# Nanobody variants against a Bacillaceae protein

The surface covered by the binder is built from helices and adjoining loops. One loop offers exposed backbone and a tyrosine, while a nearby helix presents valine, histidine and threonine between acidic side chains. The target is a putative peptidoglycan binding domain-containing protein from Bacillaceae, and the binder is a nanobody.

Target sequence: MKEGGGYGGYNDRYIDLRVDDHPRPIEELIRLYQLRQLYFEKPRPEKVAAIEGTVKEEVAAHLVRLGYLSKERSADREALHEALTVYIHTENFEERQVEKGKIDLDVLQYMKQQPSPNEVG

Starting binder: QVQLQESGGGTVQPGGSLKLSCSAAPEDMRLLMIIGWFRQAPGQEREFVAGIIWNRGKTYYADSVKGRFTISRDNAMNAVYLQMNSVKAEDTAVYYCAAAKVVDDLSKAEYYDYWGQGTQVTVSS

Predicted starting complex, target first:
Amino acid sequence: MKEGGGYGGYNDRYIDLRVDDHPRPIEELIRLYQLRQLYFEKPRPEKVAAIEGTVKEEVAAHLVRLGYLSKERSADREALHEALTVYIHTENFEERQVEKGKIDLDVLQYMKQQPSPNEVG
Amino acid sequence: QVQLQESGGGTVQPGGSLKLSCSAAPEDMRLLMIIGWFRQAPGQEREFVAGIIWNRGKTYYADSVKGRFTISRDNAMNAVYLQMNSVKAEDTAVYYCAAAKVVDDLSKAEYYDYWGQGTQVTVSS
Repeated sequence: MKEGGGYGGYNDRYIDLRVDDHPRPIEELIRLYQLRQLYFEKPRPEKVAAIEGTVKEEVAAHLVRLGYLSKERSADREALHEALTVYIHTENFEERQVEKGKIDLDVLQYMKQQPSPNEVG
Repeated sequence: QVQLQESGGGTVQPGGSLKLSCSAAPEDMRLLMIIGWFRQAPGQEREFVAGIIWNRGKTYYADSVKGRFTISRDNAMNAVYLQMNSVKAEDTAVYYCAAAKVVDDLSKAEYYDYWGQGTQVTVSS
């Protein structure tokens, strides 16, 4: 058995304490799990929706809020597609990219949860 | 008003390397969503070279520089760098740092609100 100033003492690996320092550690673990799924899993077909109606309004509103799209261009379908593509690539969600005019609803759910870029703290 | 400060331009031989930098005050950097580099050769329009989403660190490149140029950020220095490697004669241009609070279209100059003064890069034998 290895004893020392670290955790565990017998060849234990580094323990990641970043979640323990988070103000809401359970919520952060859920977010990290959700991110792992977004990074590495393909869209489920039943979770893919057309960007129309309420879905379009939500996608546009959150892309504007997150800084990927200006409000002035938010009704333009092509601008919306370009902004969503940049968002997906910026967040490393390439496995979740679907055909033009559609979105993976798990991506949309994650968008809704993200704080605005200027709201740190 | 965001003030962008550029440096690092100069003359370099073909195949050589050069590093450009762009910085702003810390309080201004927190407002910026994207910082990038454009270049303009005589008689040409400004063309996108590279951009970085400041808070996320994700980088984007024009096809003409992919694999040769690297954009990076330094959060501590509130700076963005363009490392230019394997430079070619066609890389000769005035390089401008540019930034915006909203991405919109990262490859189009009209969507960048703040611009540096420009720094000349000359690739000559």

All structures and outcomes here are model predictions, plausible but untested by experiment. Numbering runs sequentially along each chain and follows no antibody scheme. Each variant is made from the template, the best design so far, and compared with it. Changed residues always belong to the binder, and the residues they touch belong to the target.

## 1. Positions 56 and 106

This variant has asparagine in place of Arg56 and valine in place of Leu106. Arg56, in CDR2, rests against target Thr90 and forms a salt bridge with Glu91. Leu106, in CDR3, meets Val86.

With these changes, predicted association seems to deteriorate sharply. No reliable pose emerges, though losing a charge pair and shortening a hydrophobic side chain could both contribute. The starting design remains the template.

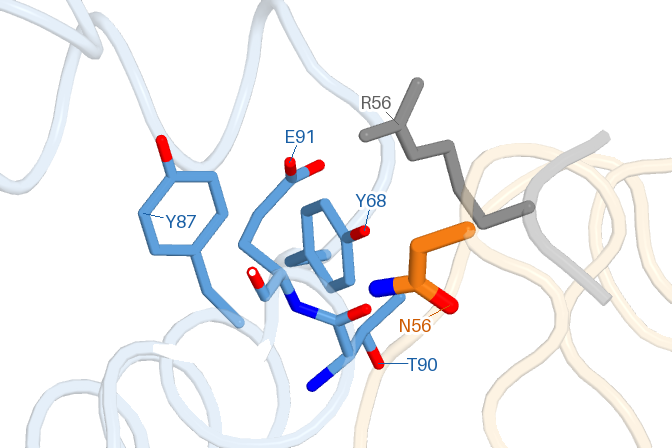
Asparagine (orange) in place of Arg56 (gray), overlaid on the template pose, with target Tyr68, Thr90 and Glu91 in blue. Each close-up shows one of several predicted models, with close polar atoms joined by dashes; the text goes by what most predictions agree on, which may be fewer bonds.

## 2. Positions 33 and 58

The changes are isoleucine in place of Met33 and alanine in place of Lys58. Met33, in CDR1, lies against target Gly67 and Tyr68. Lys58, in CDR2, covers His89 and Thr90 and hydrogen bonds to Asn92 and the His89 backbone.

If the binder takes on both, its modelled engagement will likely be severely impaired. Its placement becomes uncertain, perhaps partly because alanine cannot supply lysine's hydrogen bonds.

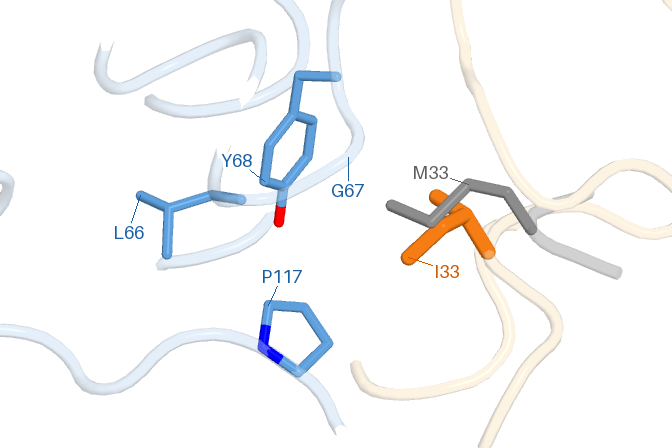
Isoleucine in place of Met33, with target Gly67, Tyr68 and Pro117.

## 3. Positions 55 and 60

CDR2 receives leucine in place of Asn55 and tryptophan in place of Tyr60. Asn55 grazes target Pro117. Tyr60 leans on His89 and hydrogen bonds to the Thr90 side chain and the backbone of Val86 and Thr90.

As far as predicted binding goes, the pair is strongly detrimental. The new contacts cannot be assigned, but tryptophan is bulkier and lacks the hydroxyl that probably anchors Tyr60.

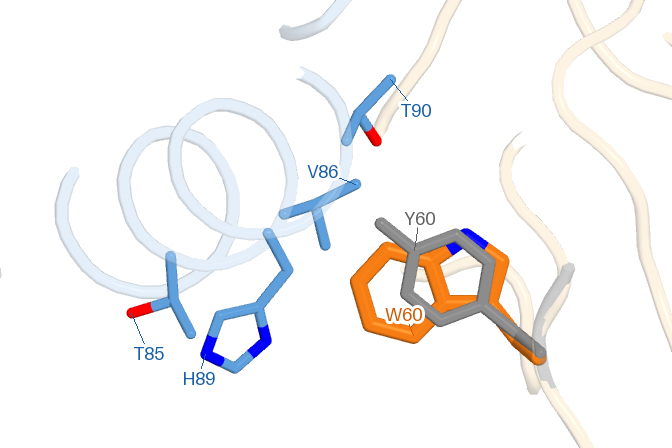
Tryptophan in place of Tyr60, overlaid on the template pose, with target Val86, His89 and Thr90.

## 4. Positions 102 and 111

CDR3 receives tryptophan in place of Val102 and aspartate in place of Tyr111. Val102 sits against target Leu69 and Ser70, and Tyr111 against Arg73.

The direction for predicted binding is steeply downward. No dependable pose results. Tryptophan may crowd the target loop, and aspartate, despite its complementary charge, offers Arg73 no ring to lie against.

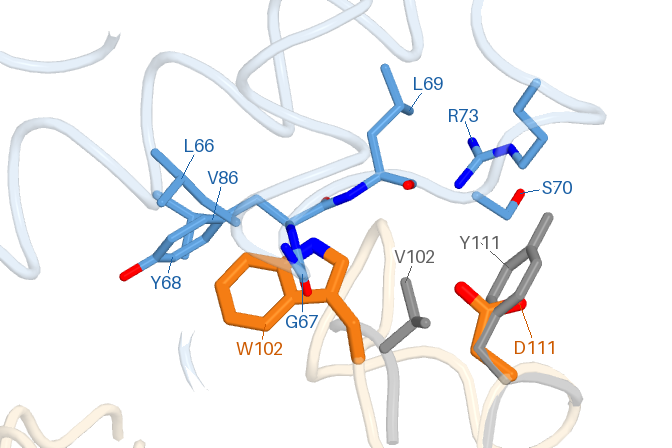
Tryptophan in place of Val102 and aspartate in place of Tyr111, overlaid on the template pose, with target Leu69, Ser70 and Arg73.

## 5. Positions 31 and 55

This variant has serine in place of Leu31, in CDR1, and tyrosine in place of Asn55. The old residues only brush target Asn118 and Pro117, respectively.

With these changes, predicted association seems to improve. Ser31 remains marginal, whereas Tyr55 hydrogen bonds to target Tyr68 and Glu91 and settles against Thr90, Glu91 and Pro117. Binder Tyr60 loses its bond to the Thr90 backbone. A ring with a polar tip plausibly suits this mixed surface, although neither change is tested alone. This variant becomes the template.

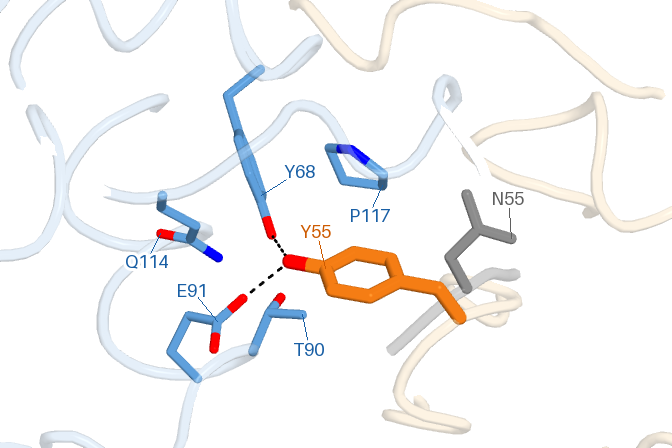
Tyrosine in place of Asn55, with target Tyr68, Thr90, Glu91 and Pro117.

## 6. Positions 32 and 104

The changes are phenylalanine in place of Leu32 and asparagine in place of Asp104. Leu32, in CDR1, has no lasting target contact. Asp104, in CDR3, pairs backbones with target Tyr68, lies against Leu69 and Ser70, hydrogen bonds to Ser70 and forms a salt bridge with Arg73.

If the binder takes on both, its modelled engagement will likely be greatly impaired. The pose shifts: Asn104 merely skims target Glu82 and Val86, and binder Tyr55 loses its hydrogen bonds. Phe32 finds no steady partner but might disturb its own loop. Either change could contribute to the shift.

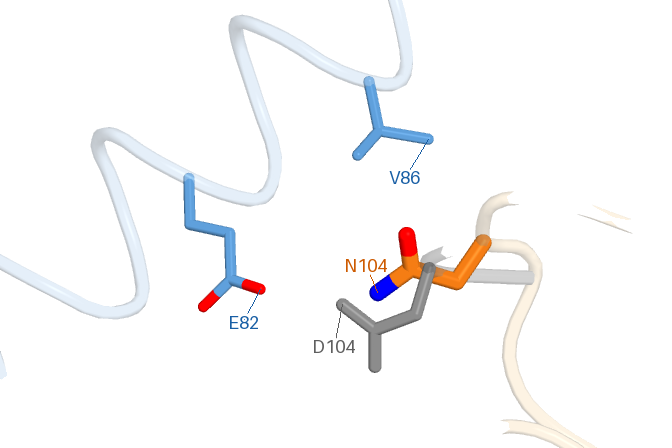
Asparagine in place of Asp104, with the old binder overlaid on the new pose beside target Glu82 and Val86.

## 7. Positions 56 and 58

This variant has tryptophan in place of Arg56 and histidine in place of Lys58. In this template, Arg56 lies along target Thr90 and Glu91 and bonds to the Thr90 backbone. Lys58 adds a salt bridge with Glu94 to its earlier contacts.

For predicted binding, the pair is highly detrimental. The pose is unresolved, but removing positive charges beside an acidic stretch is a plausible cause.

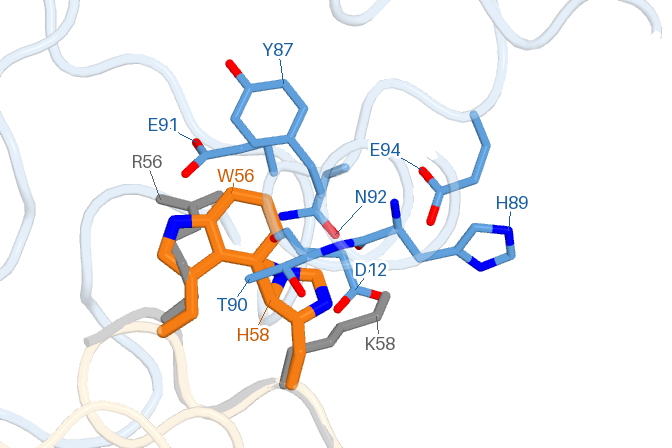
Tryptophan in place of Arg56 and histidine in place of Lys58, overlaid on the template pose, with target Thr90, Glu91 and Glu94.

## 8. Positions 55 and 105

The changes are arginine in place of Tyr55 and proline in place of Asp105. Tyr55 spans target Tyr68, Thr90, Glu91 and Pro117, while Asp105, in CDR3, sits near the similarly charged Glu82.

The direction for predicted binding is downward. Arg55 forms a salt bridge with Glu91 but lacks the ring's packing, and binder Asp104 loses its backbone bond to target Tyr68. Proline may distort CDR3, and these losses apparently outweigh any relief of repulsion.

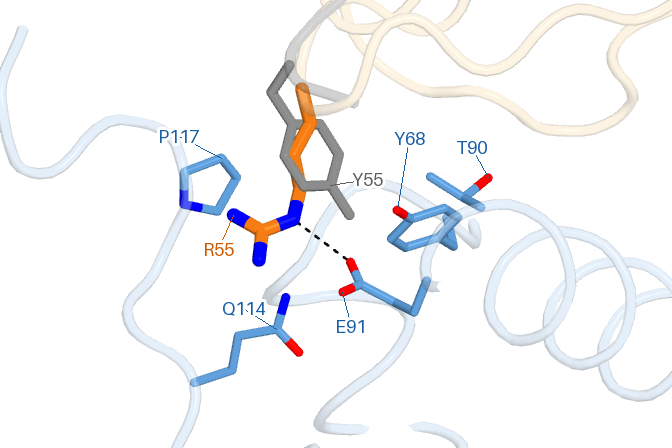
Arginine in place of Tyr55, with target Tyr68, Glu91 and Pro117.

## 9. Positions 55 and 58

CDR2 receives proline in place of Tyr55 and isoleucine in place of Lys58. The tyrosine bonds to target Tyr68 and Glu91, and the lysine to His89, Asn92 and Glu94.

With these changes, computed association seems to deteriorate greatly. Pro55 makes no sustained contact and Ile58 meets only Thr90. The loss of polar anchors at both positions probably explains the decline.

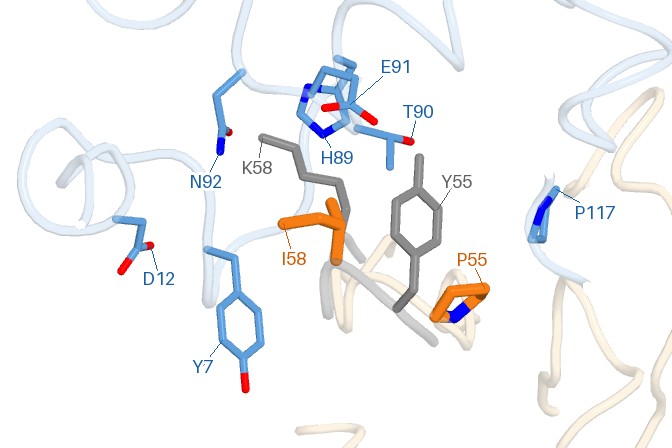
Proline in place of Tyr55 and isoleucine in place of Lys58, with target His89, Thr90, Glu91 and Asn92.

## 10. Positions 30 and 33

CDR1 receives isoleucine in place of Arg30 and serine in place of Met33. Arg30 just reaches target Asn118, while Met33 covers Gly67 and Tyr68.

If the binder takes on both, its modelled engagement will likely be badly impaired. No trustworthy placement emerges. Serine may be too short and polar to replace methionine, though losing Arg30 could also matter.

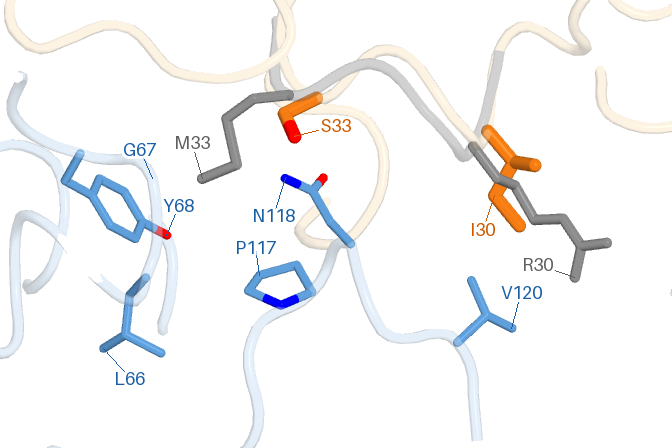
Isoleucine in place of Arg30 and serine in place of Met33, overlaid on the template pose, with target Gly67, Tyr68 and Asn118.

## 11. Positions 104 and 106

This variant has asparagine in place of Asp104 and tyrosine in place of Leu106. Asp104 holds the target loop from Tyr68 to Ser70 and pairs with Arg73. Leu106 rests on Val86.

As far as predicted binding goes, the pair is beneficial. Asn104 keeps the bonds to Tyr68 and Ser70 and exchanges the Arg73 salt bridge for a hydrogen bond. Tyr106 still rests on Val86, and binder Met33 gains contact with target Pro117. The ring may cover Val86 better, or the neutral amide may ease repulsion near Glu82. Asn104 also appears in variant 6, so the accompanying change evidently matters. This variant becomes the template.

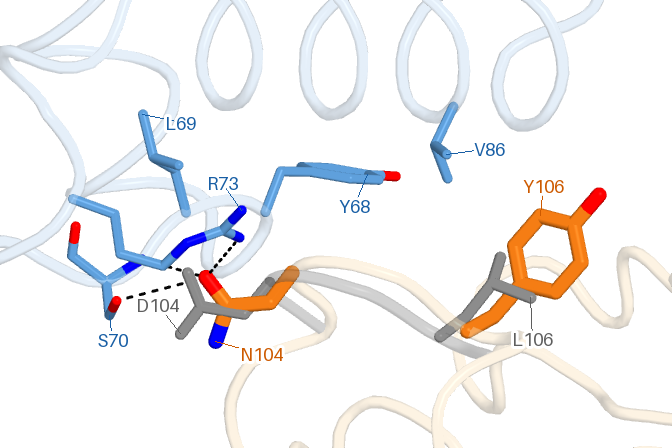
Asparagine in place of Asp104 and tyrosine in place of Leu106, with target Tyr68, Ser70, Arg73 and Val86.

## 12. Positions 28 and 101

The changes are serine in place of Asp28 and arginine in place of Lys101. Asp28, in CDR1, has no stable target partner, and Lys101, in CDR3, grazes Gly67.

Predicted binding moves downward. Ser28 is likewise unengaged, and Arg101 only brushes Gly67 and Asn118. The contacts do not explain the decline.

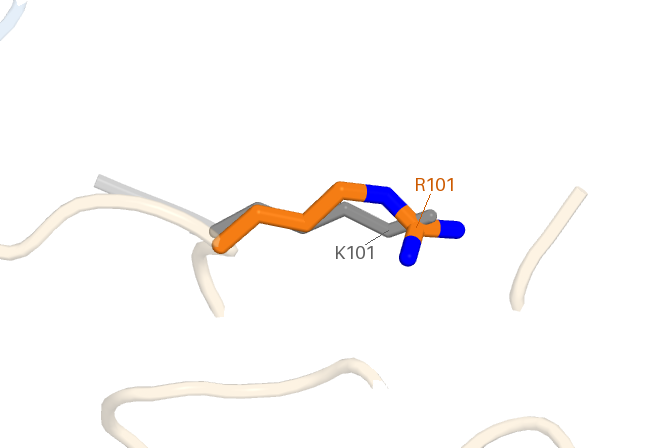
Arginine in place of Lys101, with no target residue close enough to draw.

## 13. Positions 53 and 60

CDR2 receives phenylalanine in place of Ile53 and glycine in place of Tyr60. Both old residues contact target Thr90, and Tyr60 also engages Val86 and His89.

With these changes, predicted association seems to deteriorate severely. The binder cannot be placed reliably. Phenylalanine may crowd Thr90, and glycine discards both the ring and the hydroxyl of tyrosine.

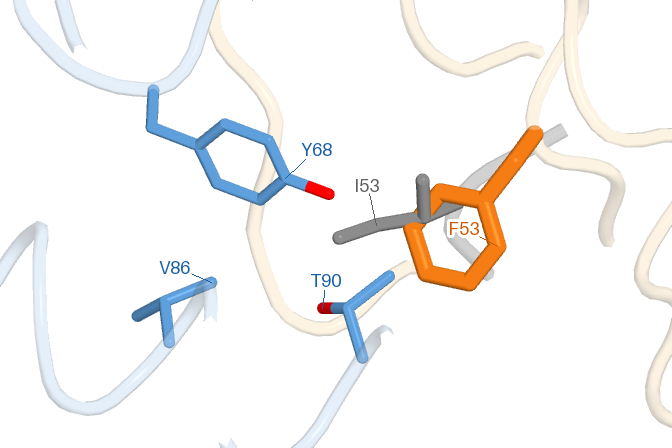
Phenylalanine in place of Ile53, with target Tyr68, Val86 and Thr90.

## 14. Positions 101 and 109

CDR3 receives arginine in place of Lys101 and proline in place of Ala109. Lys101 skims target Gly67, and Ala109 has no persistent contact.

If the binder takes on both, its modelled engagement will likely be preserved. Their contacts are unchanged, suggesting tolerance at the edge of the interface. Neither change is carried forward.

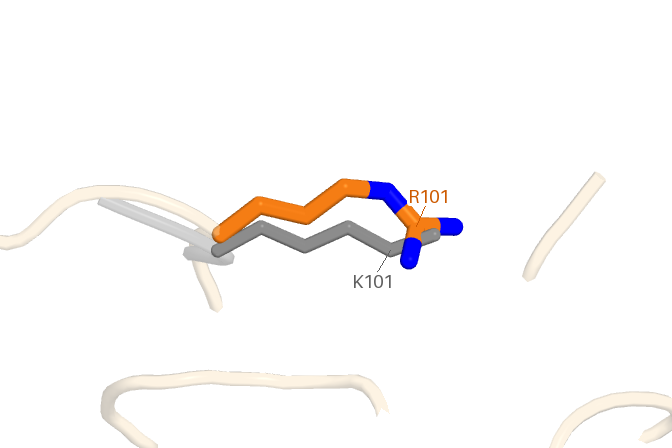
Arginine in place of Lys101, with no target residue in drawing range.

## 15. Positions 101 and 108

CDR3 receives arginine in place of both Lys101 and Lys108. The former lightly touches target Gly67, while the latter has no regular partner.

For predicted binding, the pair is roughly neutral. Both changes conserve charge and add no contact, which probably explains the similarity. The template stays.

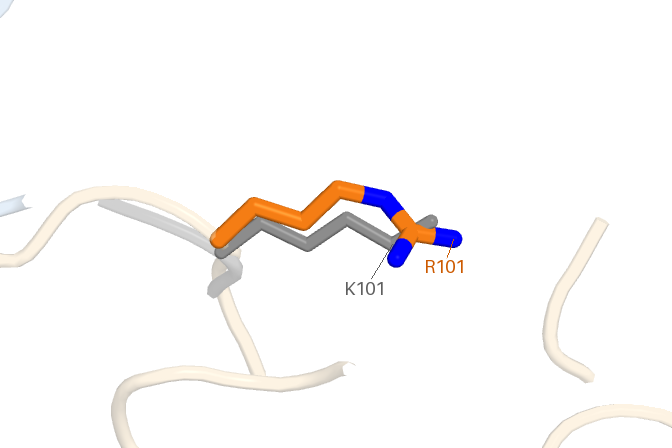
Arginine in place of Lys101, with no target residue near enough to show.

## The resulting design

Variant 11 is the best overall, carrying Ser31, Tyr55, Asn104 and Tyr106. Its predicted binding is far better than the starting design's, and its interface is modelled with confidence.

Final binder: QVQLQESGGGTVQPGGSLKLSCSAAPEDMRSLMIIGWFRQAPGQEREFVAGIIWYRGKTYYADSVKGRFTISRDNAMNAVYLQMNSVKAEDTAVYYCAAAKVVNDYSKAEYYDYWGQGTQVTVSS

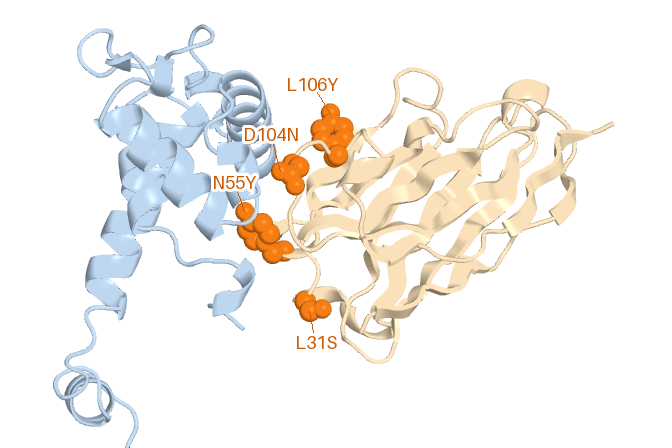
The whole final complex, with the target pale blue, the binder pale orange and side chains that differ from the start as orange spheres.

## What the predictions favor

Because the changes come in pairs, preferences at single positions are inferences. Along the target stretch from Val86 to Glu94, the predictions favor long, positive side chains at binder positions 56 and 58, and tyrosines at 55 and 60 that both pack and hydrogen bond. Binder Ile53 supplies aliphatic contact with Thr90.

At the target loop from Gly67 to Ser70, they favor flexible, nonpolar Met33, compact Val102 and backbone pairing through binder positions 103 and 104. Position 104 can do without a charge when hydrogen-bonding asparagine accompanies Tyr106, and binder Tyr111 gives target Arg73 an aromatic partner.

The predictions disfavor combinations that strip CDR2 of its positive charges or tyrosines, replace Met33, or put bulky aromatics at positions 32, 53 or 102. The peripheral changes tried at 101, 108 and 109 bring no predicted gain.